Engineer: The target is phosphohistidine phosphatase from Dermatophilaceae: MSKVPRSDATVALDGDATAEGNGDLRLLVLMRHAEAQGFSSGGDLGRELTAAGAAAAQEVGRWLSDQGVRPDAVVVSPSTRTRQTWEGLRAAGLSADSAWADEALYDADPEDIVESVQSVPDDVRTLVVIGHAPGIPFLAGGLARRLPQGAGGEAGLGWPPAAVAVIGHRGSWTAFPDEESAIVAFRRP

The starting minibinder is: MSKFKEILEIMKKKASKVPLKYNKENFKKVTSTASKIYEFLIENPSDITEEKFLKKAEELMKDLSEQEKAAVYLLLFLILTQLDNA

The predicted pose of the binder on its target:
């Protein structure tokens, strides 16, 4: 377990930042929903996770918990598959005091996702956003490529269902993303 | 989207060699523009051609610098070659 003696559990996710200088470190978790059925009698919004997708969501929840990620809030698109992805994270032991759906996340491009994040109250220190391709991958992909302009990050960046990135962000959500917003962990199922 | 082979080669060719130093403004432009081009490609994939792709991409990128355009093409190429079916 990632229980650090200092009681905040984000050891691997803090990187090497000094504790005193940055005001407030916040974590953003960007997750693509887990594998969903190809069809639903309730239309695209009603497509449910497959059994494999539900299991993968639980594995992501365990991984996030092991990394010391403890969500204060979770935002999902209004689809069944993103809600069920959050249910999988909860089944693995994650909890949050606030969870809501944001309709802007359903057909979101990266700008829509940024705007949703920017609206989150600053007392949320760890935010989970569960959304869809292509917006989630393109937002995360852009963050992965901001520093240095080598080919390193892009060679390994794939976004199958249930892929998840943890991003460190210093300061208010209204400034996300800034020059210091950076991916600190990434997991593929 | 099995028809992206010729378009992927164009993206690869246009993407590569000019590094972009991202800032807040160009990050927003590059990521959102790439996402919009992606949606254009999947909206009616049986009708897409290299010429239609290039024309639409230039329309969406008319206000981007050459370095920003290259960054859009790189991001598209990487994401499209690495996305699973969803």
């Amino acid at each position: 377990m990632s229980k650090v003696p200092r009681s905040d559990a984000t050891v691997a996710l803090d990187g090497d930042a000094t504790a005193e200088g940055n005001g407030d470190l916040r974590l953003l978790v960007l997750m693509r929903h887990a594998e969903a059925q190809g069809f639903s009698s309730g239309g695209d919004l009603g497509r449910e996770l497959t059994a494999a997708g539900a299991a993968a969501a639980q594995e992501v929840g365990r991984w996030l918990s092991d990394q010391g990620v403890r969500p204060d809030a979770v935002v999902v698109s209004p689809s069944t598959r993103t809600r069920q992805t959050w249910e999988g994270l909860r089944a693995a032991g994650l909890s949050a005091d606030s969870a809501w759906a944001d309709e802007a996340l359903y057909d979101a491009d990266p700008e829509d996702i940024v705007e949703s994040v920017q609206s989150v109250p600053d007392d949320v220190r760890t935010l989970v956003v569960i959304g869809h391709a292509p917006g989630i991958p393109f937002l995360a992909g852009g963050l992965a490529r901001r520093l240095p302009q080598g080919a390193g990050g892009e060679a390994g960046l794939g976004w199958p269902p249930a892929a998840v990135a943890v991003i460190g962000h210093r300061g208010s959500w209204t400034a996300f993303p800034d020059e210091e917003s950076a991916i600190v962990a990434f997991r593929r199922p | 989207m099995s028809k992206f082979k010729e378009i992927l080669e164009i993206m690869k060719k246009k993407a590569s060699k000019v590094p972009l130093k991202y800032n807040k403004e160009n990050f927003k432009k590059v990521t959102s523009t790439a996402s919009k081009i992606y949606e254009f490609l999947i909206e009616n994939p049986s009708d897409i051609t290299e010429e239609k792709f290039l024309k639409k991409a230039e329309e969406l990128m008319k206000d981007l610098s050459e370095q920003e355009k290259a960054a859009v093409y790189l991001l598209l190429f990487l994401i499209l070659t690495q996305l699973d079916n969803a």

All structures and binding effects here are computed, with nothing measured. What happens when binder Pro19 changes to Val?

Analyst: This loop proline only grazes target Gln149. The change is predicted to be deleterious, and the mutant has no reliable placement on the target. So faint a contact hardly explains that; proline may help shape the loop.

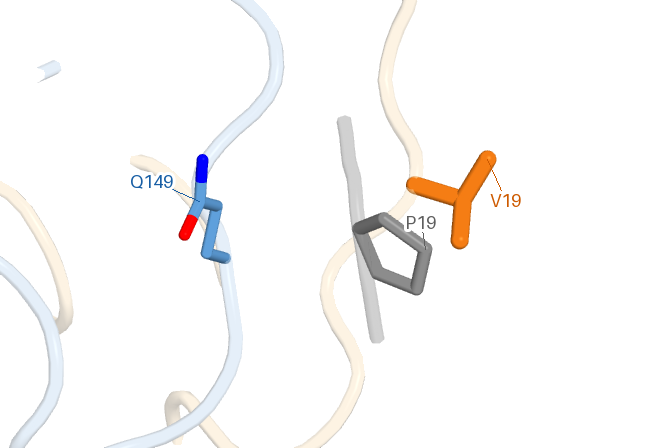
Binder Pro19 to Val near target Gln149, with the old side chain gray, the new one orange and target residues blue. Throughout, dashed lines are the polar contacts of just the one model drawn; the text counts only contacts that most of the models share.

Engineer: What about Leu20 to Ala, Phe27 to Ala and Lys28 to Arg together?

Analyst: Loop residue Leu20 has no consistent contact. In helix 2, Phe27 rests against target Leu139, Gly142, Leu143 and Pro177, while Lys28 forms a salt bridge with target Glu111. The result is a predicted loss, with uncertain docking. Removing the ring from a hydrophobic patch is a plausible cause, but is not isolated.

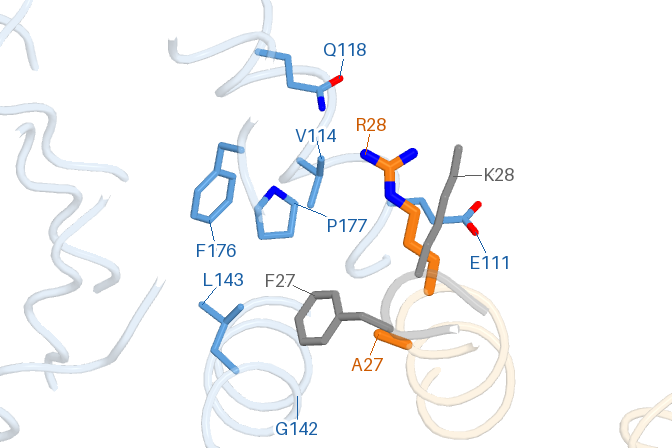
Phe27 to Ala and Lys28 to Arg, with target Glu111, Leu143 and Pro177.

Engineer: And Lys24 to Ile?

Analyst: Lys24, in helix 2, brushes target Thr174, Ala175 and Pro177. The calculation disfavors the mutant and cannot place it confidently. That target edge may prefer a polar neighbor.

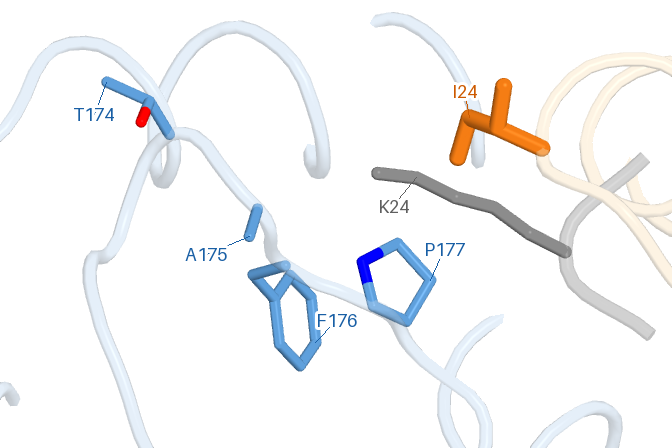
Lys24 to Ile beside target Thr174, Ala175 and Pro177.

Engineer: How do Phe27 to Tyr, Lys36 to Phe and Leu74 to Tyr fare?

Analyst: Phe27 occupies its hydrophobic patch, Lys36 just reaches target Asp109, and Leu74 in helix 4 lacks a steady partner. This is a poorer predicted binder, without a dependable pose. Burying a hydroxyl at position 27 could be costly, though either other change may contribute.

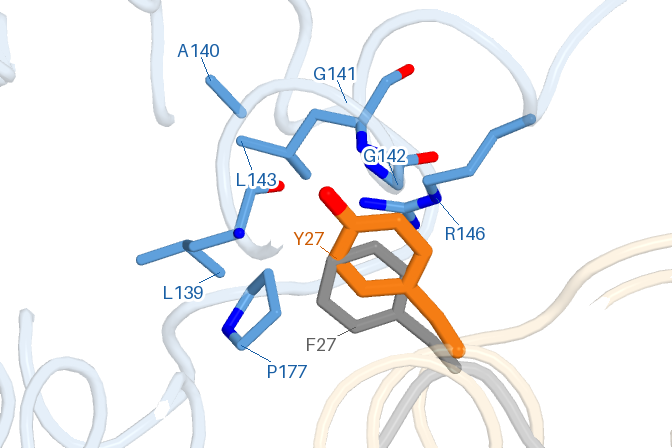
Phe27 to Tyr, overlaid on the earlier pose, among target Leu139, Leu143 and Pro177.

Engineer: What does Gln82 to Thr do?

Analyst: Gln82, in helix 4, lies against target Leu157 and Gly158. The change is predicted to be neutral and is not kept. The binder shifts: Thr82 skims target Gly158, and Leu83 leaves target Pro137. Binder Leu74 and Leu78 meet target Leu147 and Pro148, respectively, perhaps compensating.

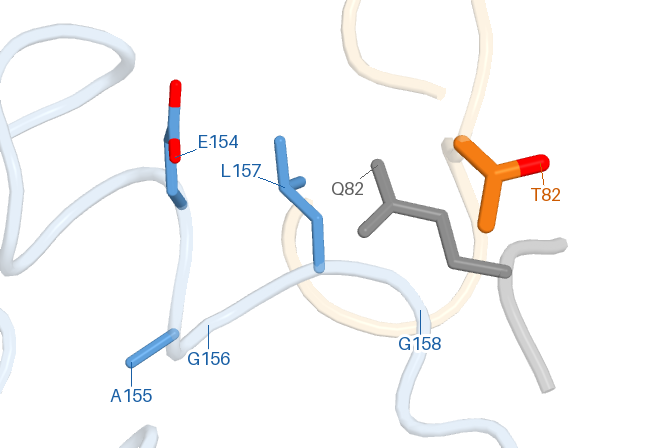
Gln82 to Thr near target Leu157 and Gly158.

Engineer: And Lys21 to Arg, Ala34 to Lys and Lys36 to Gln?

Analyst: Loop residue Lys21 has no stable contact, Ala34 in helix 2 touches target Phe138, and Lys36 grazes target Asp109. The combination is predicted to be deleterious, and no clear binding mode emerges. A long, charged side chain may fit badly where alanine meets the ring.

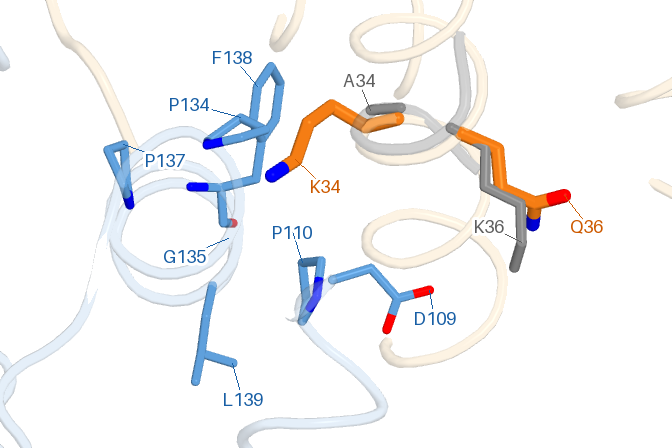
Ala34 to Lys and Lys36 to Gln, overlaid on the earlier pose, with target Asp109 and Phe138.

Engineer: What about Ala34 to Gln, Leu75 to Gln and Gln82 to Ala?

Analyst: Ala34 and helix 4's Leu75 share target Phe138, with Leu75 also touching target Gly141. Gln82 meets target Leu157 and Gly158. The mutant is disfavored by the calculation, its placement unresolved. Polar amides may suit the ring poorly. The starting design remains the current lead.

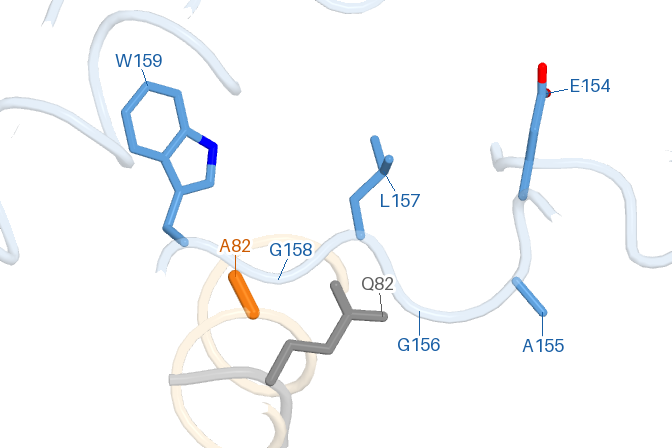
Gln82 to Ala near target Leu157, Gly158 and Trp159.

Engineer: What happens with Lys28 to Ile?

Analyst: Lys28 both leans on target Glu111 and pairs with its charge. Replacing it brings a predicted gain, making this the current lead. Ile28 still touches that glutamate, and binder Leu78 now meets target Arg145. Packing may matter more here than the salt bridge, which costs both charges some hydration.

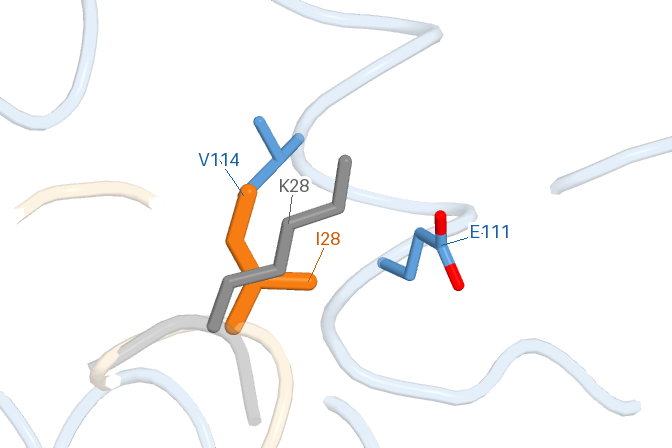
Lys28 to Ile beside target Glu111 and Val114.

Engineer: From there, what about Leu75 to Met, Gln82 to Met and Asn85 to Ser?

Analyst: Leu75 contacts target Phe138 and Gly141, Gln82 contacts target Leu157 and Gly158, and loop residue Asn85 has no regular partner. The predicted loss is large, with no trustworthy pose. Flexible methionine might pack less snugly than leucine, but the effects cannot be separated.

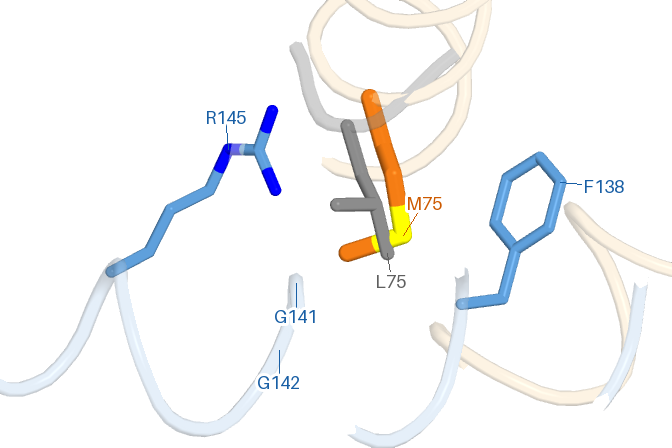
Leu75 to Met with target Phe138, Gly141 and Arg145.

Engineer: And Leu75 to Ile alone?

Analyst: Leucine again spans target Phe138 and Gly141. Isoleucine gives a poorer predicted binder. It keeps the ring contact but loses the glycine, suggesting that shape matters alongside hydrophobicity.

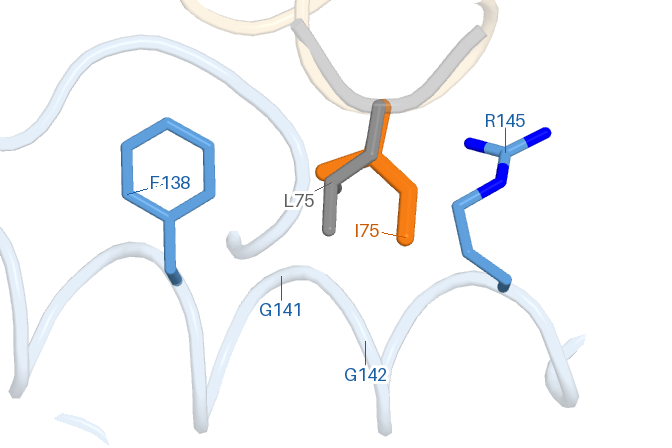
Leu75 to Ile beside target Phe138 and Gly141.

Engineer: How about Tyr22 to Gln, Thr31 to Leu and Gln82 to Leu?

Analyst: Loop residue Tyr22 rests on target Arg146, Thr31 in helix 2 on target Pro110 and Phe138, and Gln82 on target Leu157 and Gly158. The calculation strongly disfavors this mutant and leaves its docking uncertain. Leucine may crowd position 31, among other possible causes.

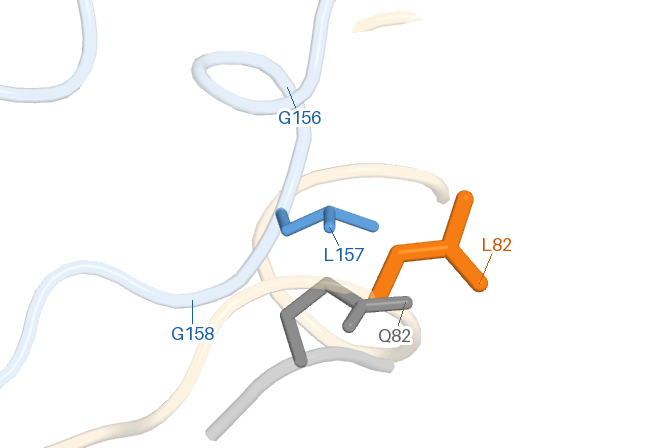
Gln82 to Leu, overlaid on the earlier pose, near target Gly156, Leu157 and Gly158.

Engineer: And Tyr22 to Ile, Ser32 to Glu and Glu39 to Asn?

Analyst: Tyr22 touches target Arg146. In helix 2, Ser32 hydrogen-bonds to the backbone of target Glu111, and Glu39 meets target Pro134. The set is predicted to be deleterious. The binder shifts, with Ile22 on target Pro177 and Asp178, and Asn39 scarcely reaching target Pro134. Glu32 keeps the hydrogen bond but sits near target Asp109 and Glu111, so repulsion probably contributes.

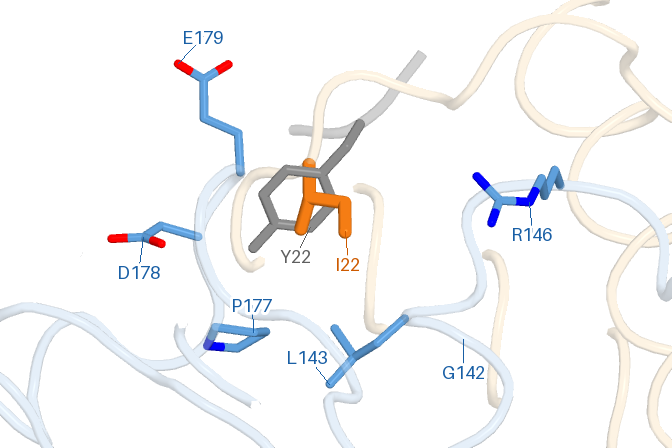
Tyr22 to Ile with target Arg146, Pro177 and Asp178.

Engineer: What does Thr31 to Gly do?

Analyst: Thr31 sits against target Pro110 and Phe138. Glycine brings a large predicted loss and no convincing placement. It likely removes packing and loosens the helix.

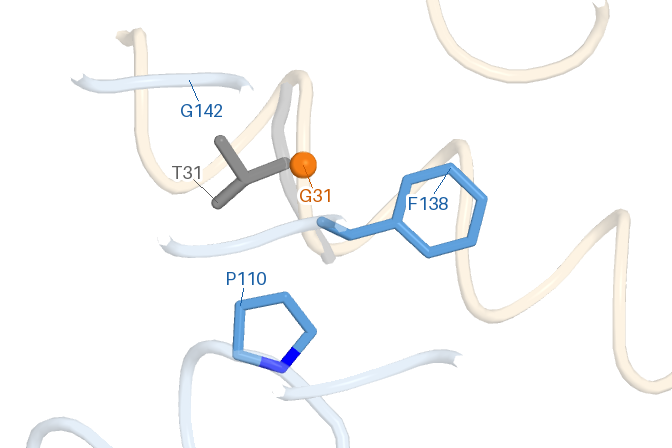
Thr31 to Gly near target Pro110 and Phe138.

Engineer: And Leu78 to Asp?

Analyst: Leu78, in helix 4, lies against target Arg145. The change is predicted to be beneficial and joins Ile28 in the current lead. Asp78 forms a salt bridge with that arginine, binder Leu74 also reaches it, and Leu75 adds target Gly142. Charge pairing probably suits this spot better than nonpolar contact alone.

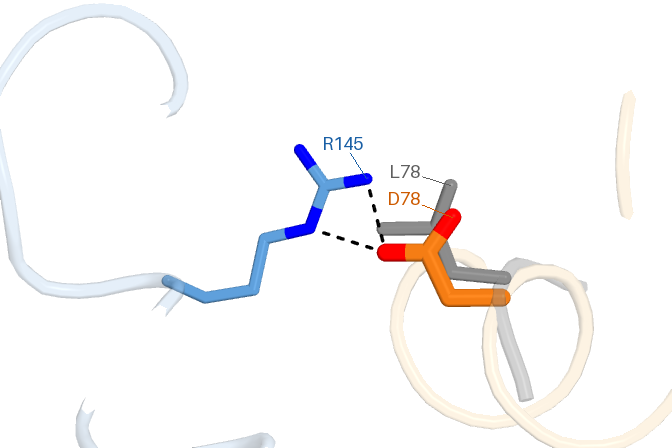
Leu78 to Asp beside target Arg145.

Engineer: What about Ser35 to Val?

Analyst: Ser35, in helix 2, touches target Pro110 and Phe138. Valine is disfavored by the calculation. It retains both contacts, and binder Pro19 gains target Pro148, but Lys36 loses a salt bridge to target Asp109 and Glu39 leaves target Pro134. The extra bulk may nudge the helix away.

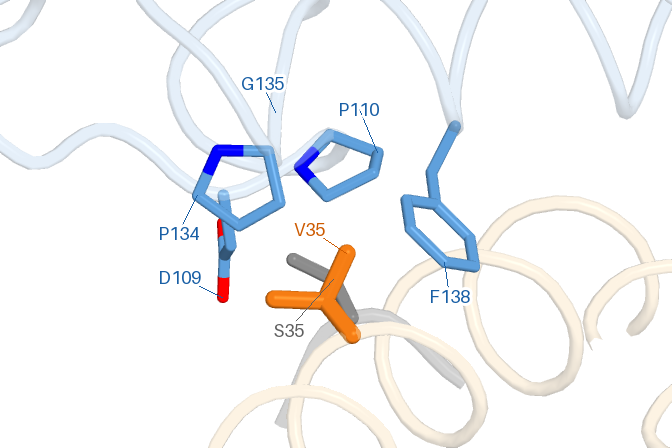
Ser35 to Val among target Asp109, Pro110 and Phe138.

Engineer: And Gln82 to Ser?

Analyst: Gln82 now rests on target Gly158. Predicted binding is essentially unchanged, so glutamine stays. Serine only brushes target Gly156 through Trp159; as with threonine, the long side chain seems dispensable.

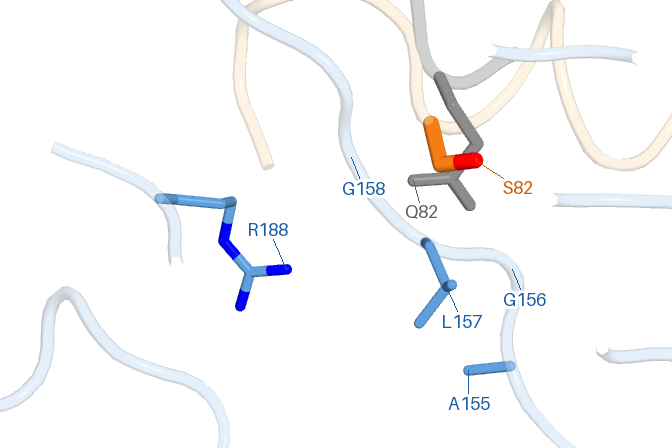
Gln82 to Ser near target Gly156, Leu157 and Gly158.

Engineer: How do Leu20 to Ile, Glu39 to Lys and Leu83 to Ile fare?

Analyst: Leu20 has no steady partner, Glu39 touches target Pro134, and loop residue Leu83 touches target Trp159. This is a better predicted binder, and all three changes are kept. Ile20 remains unengaged, while Ile83 meets target Pro137. Lys39 retains target Pro134, forms salt bridges with target Asp107 and Asp109, and hydrogen-bonds to the Asp107 backbone. Binder Ser35 gains a hydrogen bond to target Asp109. Reversing the charge beside this acidic loop is a likely reason, though no mutant isolates it.

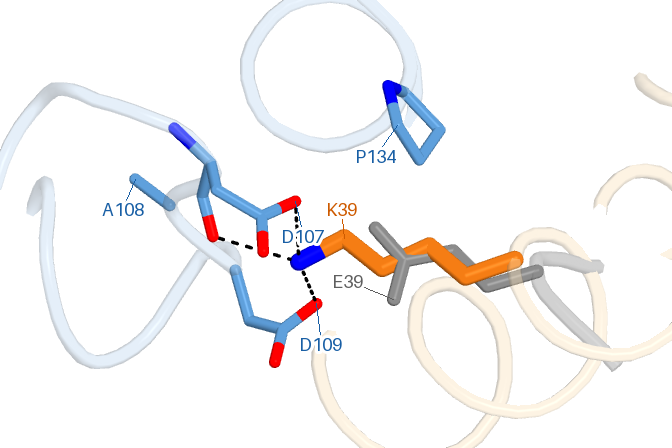
Glu39 to Lys with target Asp107, Asp109 and Pro134.

Engineer: Which design is best overall?

Analyst: The one carrying Ile20, Ile28, Lys39, Asp78 and Ile83, a far better predicted binder than the start: MSKFKEILEIMKKKASKVPIKYNKENFIKVTSTASKIYKFLIENPSDITEEKFLKKAEELMKDLSEQEKAAVYLLLFDILTQIDNA

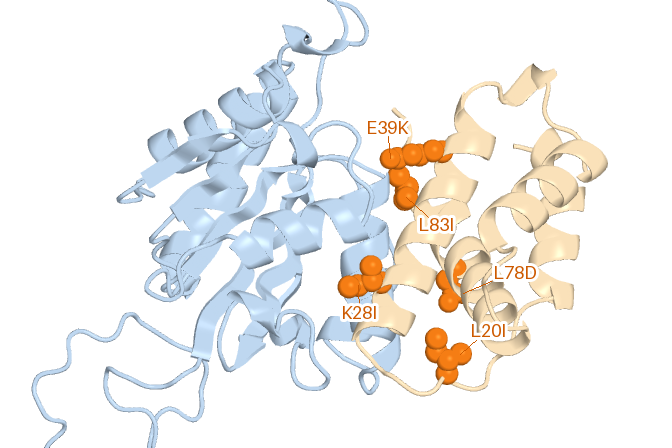
The final complex, with the target pale blue, the binder pale orange and side chains differing from the start as orange spheres.

Engineer: What does this target want from a binder?

Analyst: The predictions favor close packing around target Pro110 and Phe138, supplied by compact Thr31, Ala34 and Ser35 alongside the larger Tyr38, Leu75, Leu76 and Ile79. Binder Phe27 covers the neighboring hydrophobic patch, and isoleucine is preferred to lysine at position 28.

Around that core, they favor complementary charges: Asp78 facing target Arg145 and, less certainly, Lys36 and Lys39 facing the target's acidic stretch from Asp107 to Glu111. Position 82 tolerates small polar residues.

They disfavor glycine at binder position 31, valine at 19 or 35, and isoleucine at 24 or 75. The combined mutants also suggest avoiding long polar side chains at 34, an acid at 32, and alanine or tyrosine in place of Phe27.